The binder studied here covers a surface on a ricin B lectin domain-containing protein from Dothideomycetes. That surface combines strand residues such as V51, Y52, H64 and F73 with neighboring loops and the target's C-terminal tail. The binder is a 79-residue minibinder that meets it mainly through its third and fourth helices.

Target: MSDWIGANTYRIESYVDRRAAVALSAGGKADGTKVVIWNDDTAKNDQFDFVYAGVGQSGKDEYHIINRNSGTFLTYTEGATNDRLYGNTLSPRSSRTRWCVVPTRNRTGTYWIVASANPKMKMVPSGYKIANGSVVDIWAGAVDDKNCWWYLTLADDAVVQCPDIGRAAVPKL

Starting binder: MSRFSEEFSRTYASASEMLEHIRELYLGIESDEELLEFSPFLQRIGRLMAPRLSEEEIEEFRDLLDDVALIKAARIRKQ

A model of the two together, with the target as the first chain:
């Protein structure tokens, strides 16, 4: 089951094999570092901050996804089929680092992670390969394509209690 | 009550004033714990405020949120 509660820190685990998690290749911190599948205990390299990025034109919450080891943003290039994902130290094109988290609603407790610029494009291990080092890209997969289903699991040190903002915190315009 | 909740216990004259206050808060974050709390906090504010903001103010809020993400990323790189 996923622990999704909005903006927070998560591991992104494949439905096909929950040990297969999204990570950056070799813990790389440079621009252009490949996004890959890696099994077991990549420490902070398989943990991501889903940072609230506002509401998009679709009316859905958007997120920047920042790797906790590298401080780089998960980035797609064009939002096209087979766009390889990479880590980017800058976010000069916020639309290319913006993602939506969409429940599959198929009783698995999984999510699609879709490119905000092209929401049909779902995060997926390329070619159904979940062995260590397999590349992650985006693909217009069918709703029943299990390779596009992800568990979002809270990191051990995630924030589980949101701060109380009280009624006075809401602006009176 | 968290520090962010206490800071947001006032009435703002405008959305721009509130957004400027949010910017001051994140620039003053000193601890990793506060940094982890800040984005969930901003998401709650965004959900409460979005119906009350103009299109221009929504864009200002999104720009602020992008700045927060950049600072969070930069702090991770400095660890």
């Amino acid at each position: 089951m996923s622990d999704w509660i909005g903006a927070n820190t998560y591991r992104i685990e494949s439905y096909v094999d929950r040990r297969a998690a999204v990570a950056l290749s070799a813990g790389g911190k440079a621009d252009g570092t490949k996004v890959v599948i890696w099994n077991d205990d990549t420490a902070k390299n398989d943990q991501f901050d889903f940072v609230y990025a506002g509401v998009g034109q679709s009316g859905k919450d958007e997120y920047h996804i920042i790797n906790r080891n590298s401080g780089t943003f998960l980035t797609y290039t064009e939002g096209a089929t087979n766009d390889r994902l990479y880590g980017n130290t800058l976010s000069p094109r916020s639309s290319r680092t913006r993602w939506c988290v969409v429940p599959t609603r198929n009783r698995t407790g999984t999510y699609w992670i879709v490119a905000s610029a092209n929401p049909k494009m779902k995060m997926v291990p390329s070619g159904y390969k979940i062995a260590n080092g397999s590349v992650v890209d985006i693909w217009a997969g069918a709703v029943d394509d299990k390779n596009c289903w992800w568990y979002l699991t809270l990191a051990d040190d995630a924030v589980v209690q949101c701060p109380d903002i009280g009624r006075a915190a809401v602006p009176k315009l | 009550m968290s520090r962010f909740s206490e800071e947001f216990s006032r009435t703002y004259a405008s959305a721009s004033e509130m957004l400027e206050h949010i910017r001051e808060l994140y620039l003053g974050i000193e601890s990793d714990e506060e940094l982890l709390e800040f984005s969930p906090f901003l998401q709650r504010i965004g959900r409460l405020m979005a119906p009350r903001l103009s299109e221009e103010e929504i864009e200002e809020f999104r720009d602020l949120l992008d700045d927060v993400a950049l600072i969070k990323a930069a702090r991770i790189r400095k660890q």

All structures here are computed, so every effect on binding is a prediction rather than a measurement. Each design mutates the parent sequence, meaning the best binder so far. Mutated positions belong to the binder, and the residues they contact belong to the target.

## Design 1

Q: Q43 hydrogen-bonds to A7, D61 and Y63, R52 grazes the target's tail, and S2 has no steady contact. True or false: S2N+Q43E+R52L would boost affinity?

A: False; predicted affinity falls sharply. No reliable bound structure emerges, so the loss cannot be traced to any one mutation.

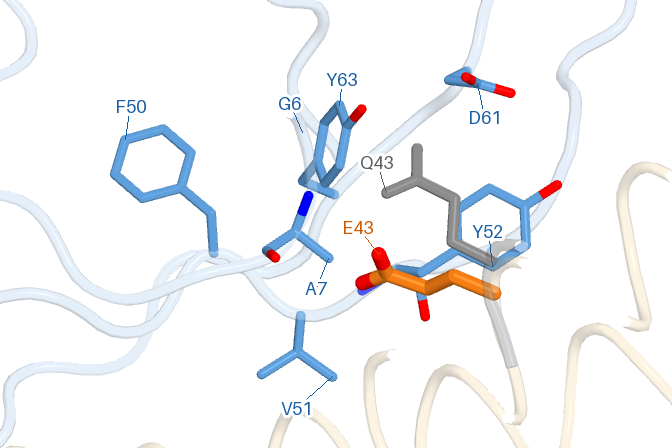
Q43E overlaid on the parent's pose near A7, D61 and Y63, with the old side chain gray, the new one orange and target residues blue. Dashes in these pictures mark polar contacts in a single prediction; the text goes by what most predictions agree on, which may be fewer bonds.

## Design 2

Q: S14 brushes L173, and I76 rests against R68 and G71. Can I order S14D+I76Q without worrying about losing binding?

A: No, binding is expected to drop steeply. The model cannot place the binder with confidence. Polar glutamine may be a poor substitute for isoleucine's hydrophobic packing, though S14D could contribute.

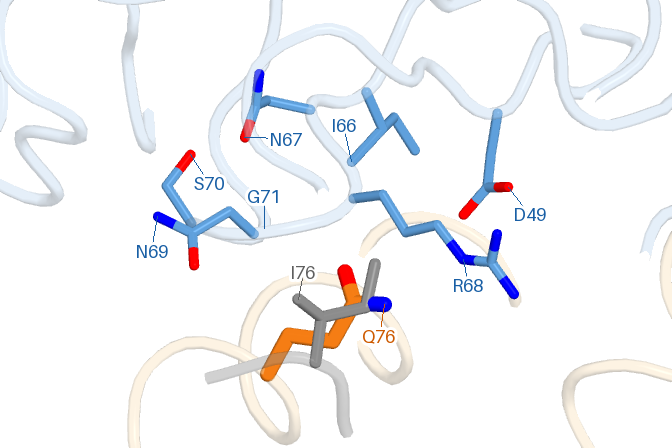
I76Q beside the target's R68 and G71.

## Design 3

Q: In helix 4, A69 sits against V51, H64 and F73, and A73 against I66, G71 and F73. I45 has no steady partner. How does I45L+A69N+A73T change affinity?

A: It probably lowers it greatly. The binder shifts, and although L45 reaches P163, N69 only skims V51 and T73 keeps just F73. Larger polar groups may fit poorly where the alanines let the helix lie close.

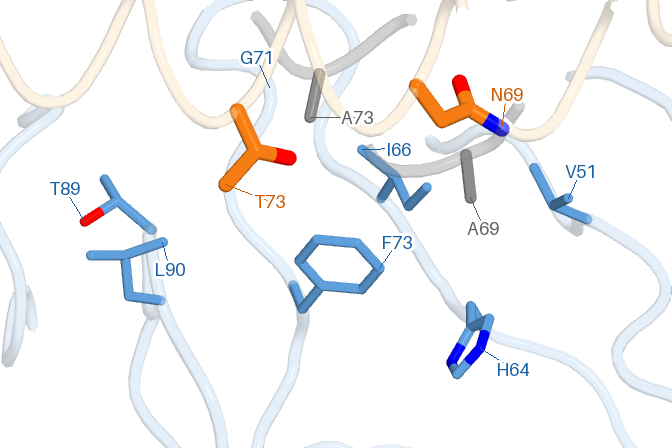
A69N+A73T near the target's V51, H64, I66 and F73.

## Design 4

Q: R62 forms a salt bridge with the target's E62, A69 faces V51, H64 and F73, and R77 hydrogen-bonds to G71's backbone. Is binding preserved in R62Q+A69I+R77P?

A: No, predicted binding is much reduced, with no trustworthy pose. Lost charge, crowding at position 69 and a helix-breaking proline are all plausible causes.

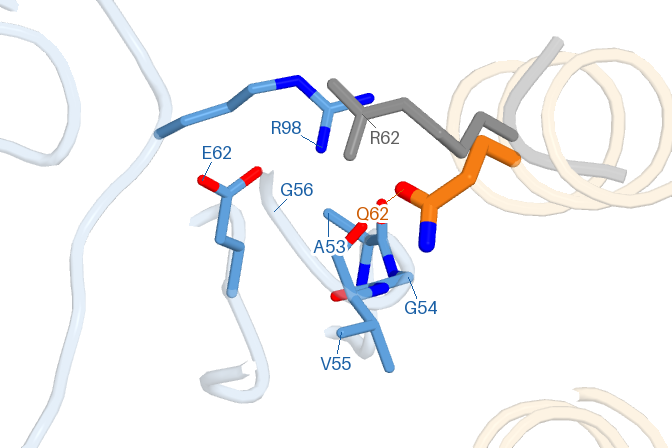
R62Q overlaid on the parent's pose near the target's V55, E62 and R98.

## Design 5

Q: A69 and A73 share the patch around the target's F73. How does A69L+A73L fare against the parent sequence?

A: Far worse, by prediction. Both leucines touch I66 and F73, but the binder's K72, I76 and R77 each lose a packing contact. Even hydrophobic bulk seems to prop helix 4 away from the surface.

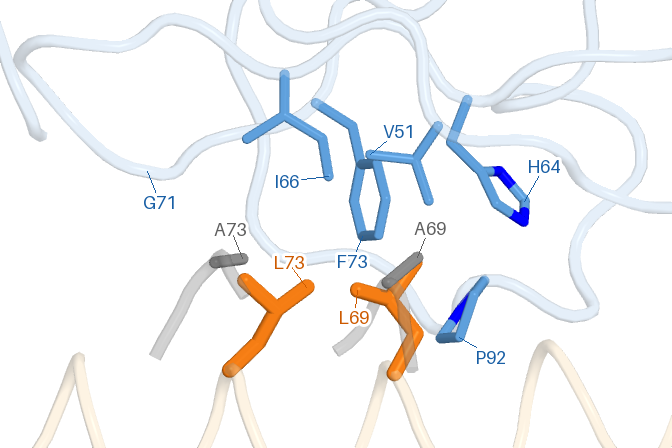
A69L+A73L against the target's V51, H64, I66 and F73.

## Design 6

Q: In helix 3, E33 has no steady contact, while Q43 lies against A7, Y52 and Y63 and hydrogen-bonds to D61. Is E33R+Q43E a gain-of-affinity change?

A: Yes, predicted affinity improves, and this becomes the parent sequence. R33 reaches V159. E43 keeps the hydrogen bonds to A7 and Y63 and adds packing on G6, despite sitting near the like-charged D61. Either mutation could drive the gain, but Q43E is evidently tolerable in this company.

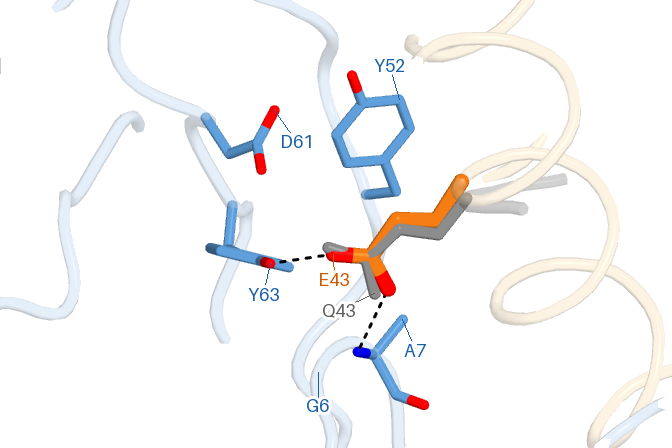
Q43E among the target's G6, A7, Y52, D61 and Y63.

## Design 7

Q: L42 grazes Y52, R52 grazes P171 and L173, and I76 leans on R68 and G71. True or false: L42I+R52N+I76F would boost affinity?

A: False; modelled affinity plunges, and no dependable complex forms. A second failed replacement of I76 hints that its shape matters, though neither was tested alone.

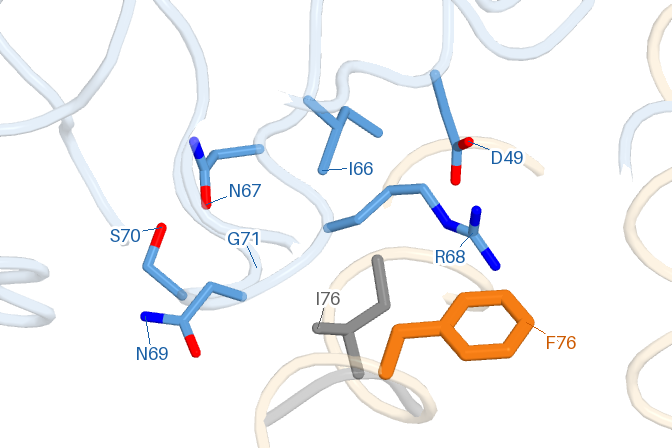
I76F overlaid on the parent's pose near R68 and G71.

## Design 8

Q: M18 contacts P171, R44 hydrogen-bonds to P163's backbone, and R52 skims the tail. Can I order M18F+R44K+R52L without losing binding?

A: Yes, binding should hold steady in the model. The new lysine keeps the hydrogen bond and touches I165, L52 settles on L173, and F18 loses P171. These changes may cancel, and the parent sequence stays.

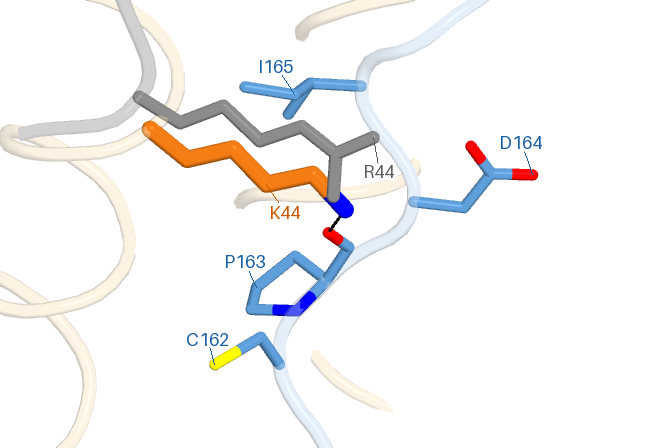
R44K beside the target's P163 and I165.

## Design 9

Q: A13 has no steady contact, R52 brushes P171 and L173, and K72 touches V51 and forms a salt bridge with D49. How does A13S+R52L+K72L change affinity?

A: It probably raises it, and all three mutations carry forward. L52 lies against P171 and L173, a sensible hydrophobic match. L72 still touches D49 without the salt bridge, and S13 finds no partner. Better packing on the tail may help, but R52L has also appeared in a level design and a much weaker one.

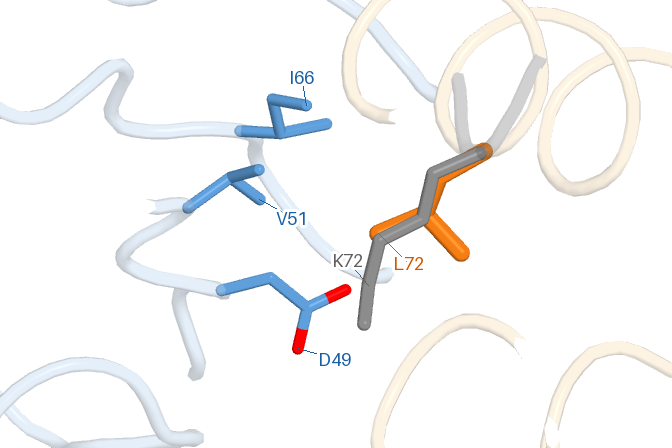
K72L near the target's D49, V51 and I66.

## Design 10

Q: S5 grazes I165 and Y12 grazes A169 and P171, while D66 hydrogen-bonds to H64 and pairs with R98. Is binding preserved in S5Q+Y12P+D66P?

A: No, it is predicted to fall heavily, and the binder's placement becomes uncertain. Proline at 66 removes the charge and probably distorts helix 4, though the other mutations may add damage.

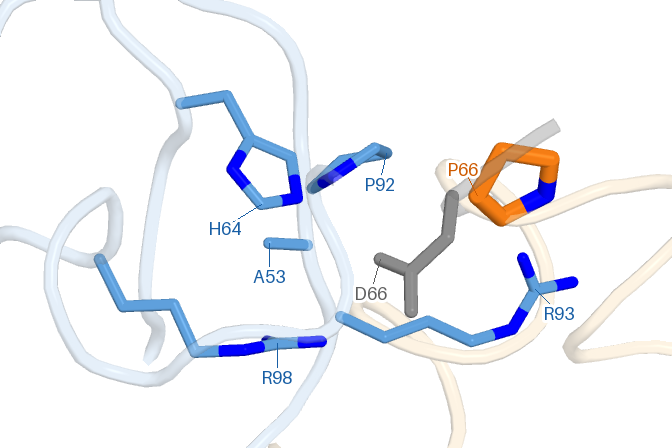
D66P overlaid on the parent's pose near H64, R93 and R98.

## Design 11

Q: In helix 1, S5 lightly touches I165 and F8 rests on A169. How does S5W+F8L fare against the parent sequence?

A: It is predicted to fare better and becomes the new parent sequence. The contacts do not explain why: W5 has no steady partner, L8 only skims A169, and hydrogen bonds to V55 and H64 disappear elsewhere.

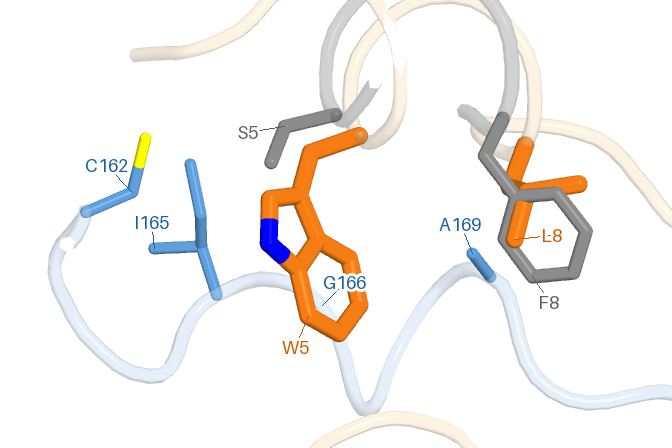
S5W+F8L near the target's I165 and A169.

## Design 12

Q: S2 brushes C162, W5 has no steady contact, and L48 sits on V170. Is S2N+W5S+L48V a gain-of-affinity change?

A: No, it reduces predicted affinity. N2 loses its contact, but V48 keeps V170, S5 touches A169, and the hydrogen bonds to V55 and H64 return. Those contacts give no clear reason for the decline.

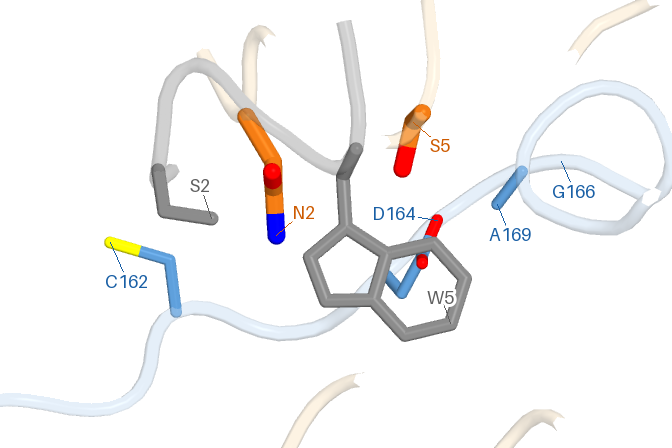
S2N+W5S near the target's C162 and A169.

## Design 13

Q: In helix 3, P40 rests on A7, and R44 skims P163, D164 and I165. True or false: P40D+R44K would boost affinity?

A: False; computed affinity drops severely, with no credible pose. R44K was tolerated in design 8, so suspicion falls on P40D, which replaces a compact nonpolar contact with a charge.

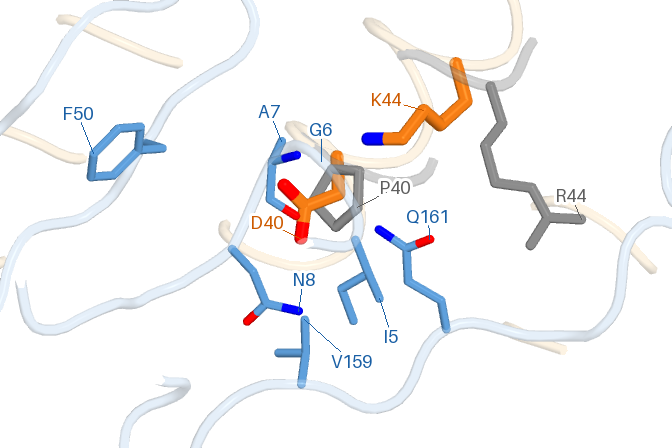
P40D+R44K overlaid on the parent's pose near A7, V159 and Q161.

## Design 14

Q: S2 lightly contacts C162, and P40 lies against A7. Can I order S2N+P40D without worrying about losing binding?

A: No, a large loss is expected. The binder adopts a different pose, where D40 forms salt bridges with the target's K44 and R68 but also approaches the acidic D157. These new pairings apparently cannot replace the original fit.

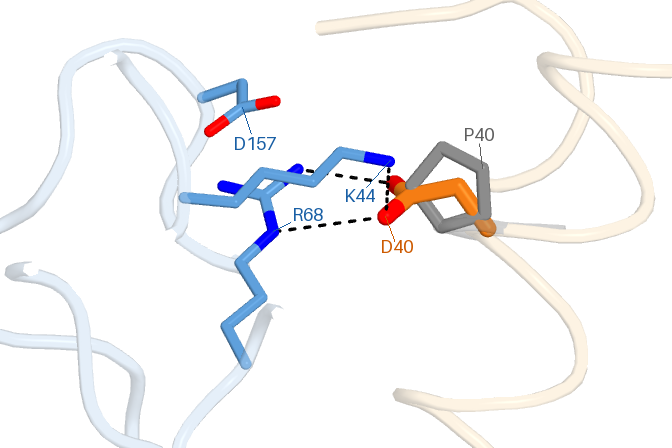
P40D near the target's K44, R68 and D157, with the parent overlaid on the new pose.

## Design 15

Q: Neither W5 nor helix 3's A50 touches the target steadily. How does W5S+A50W change affinity?

A: It probably lowers it. W50 gains G54 and V55, S5 grazes A169, and the binder's D66 loses a salt bridge to R93. As in design 12, a decline accompanies the removal of W5.

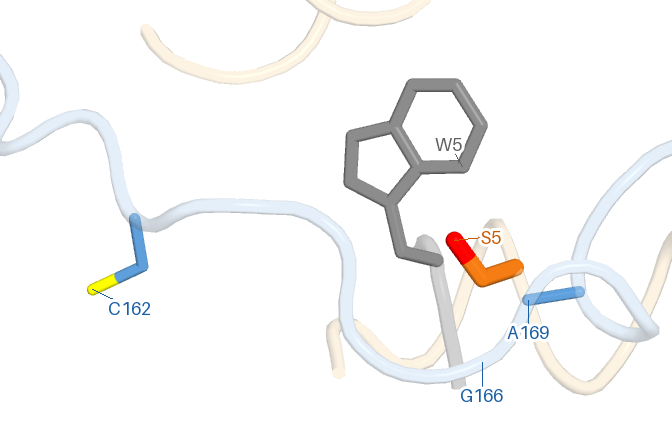
W5S near the target's C162, G166 and A169.

## Design 16

Q: S2 grazes C162, W5 lacks a steady partner, and P40 contacts A7. Is binding preserved in S2N+W5S+P40D?

A: No, modelled binding is far weaker. The pose changes again, with D40 pairing with the target's K44 and R68, and S5 hydrogen-bonding to V160's backbone. P40D is the likeliest cause, since all three designs carrying it fall steeply.

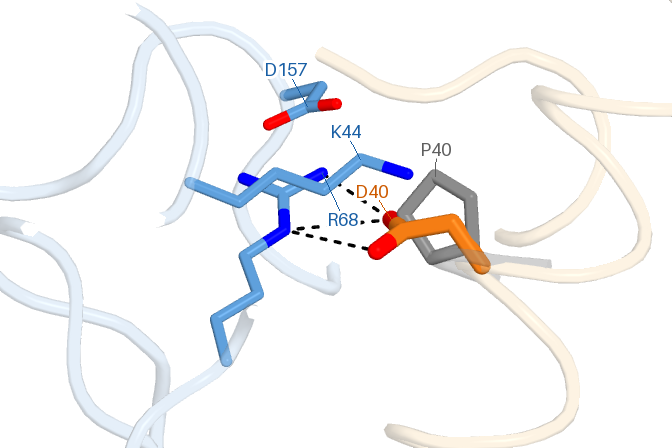
P40D beside the target's K44, R68 and D157, with the parent overlaid on the new pose.

## Design 17

Q: R44 brushes P163, D164 and I165, and A50 has no steady contact. How does R44K+A50W fare against the parent sequence?

A: About equally, by prediction, so the parent sequence stays. The lysine just reaches Q161, and W50 again lies on G54 and V55. With A50W tolerated here, W5S looks the likelier cause of design 15's loss.

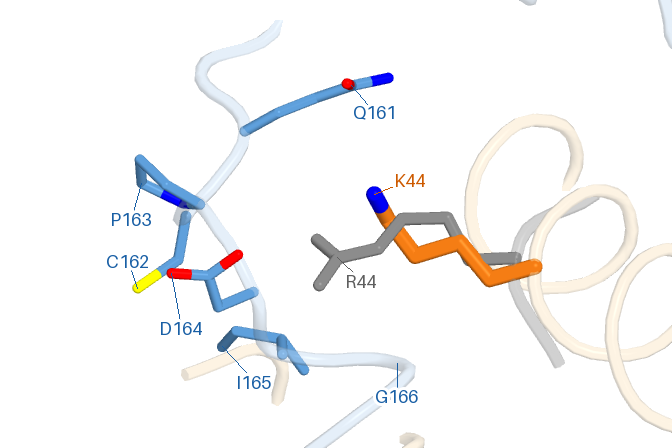
R44K near the target's Q161, P163, D164 and I165.

## Design 18

Q: E43 touches G6 and Y52 and hydrogen-bonds to A7 and Y63. R77 hydrogen-bonds to G71 and rests on T89. Is E43N+R77L a gain-of-affinity change?

A: No, predicted affinity declines. N43 retains only Y52, and L77 merely skims S70 and G71. Asparagine is probably too short to reach the same partners, and leucine's side chain cannot hydrogen-bond.

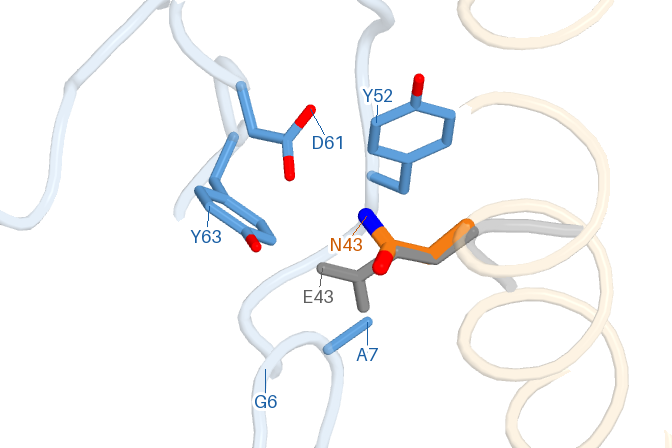
E43N near the target's G6, A7, Y52, D61 and Y63.

## What this target wants

The best binder is design 11, which carries S5W+F8L+A13S+E33R+Q43E+R52L+K72L. It has a confidently modelled interface and is predicted to bind far better than the start.

Final binder: MSRFWEELSRTYSSASEMLEHIRELYLGIESDRELLEFSPFLERIGRLMAPLLSEEEIEEFRDLLDDVALILAARIRKQ

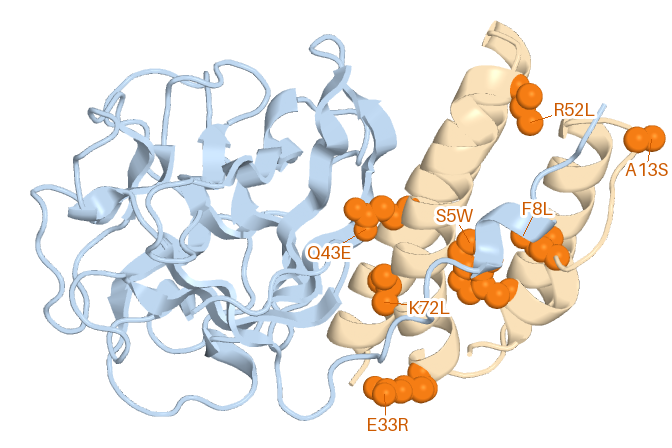
The whole final complex, with the target pale blue, the binder pale orange and side chains changed from the start as orange spheres.

Because the mutations came in groups, single-position lessons are inferences. In binder helix 4, the predictions favor small alanines at 69 and 73 against the target's F73 patch, isoleucine at 76, an acid at 66 near the target's R93, and arginine at 77 to reach the target's G71 backbone.

In helix 3, they favor proline at 40 against the target's A7 and a long polar side chain at 43 that reaches the target's A7 and Y63. Arginine at 33 and leucine at 52 suit the target's tail, while position 44 accepts arginine or lysine. Tryptophan at 5 seems worth keeping, although no contact explains it.

The predictions argue against bulk at binder positions 69 and 73, prolines in helix 4, aspartate at 40, and a shorter side chain at 43.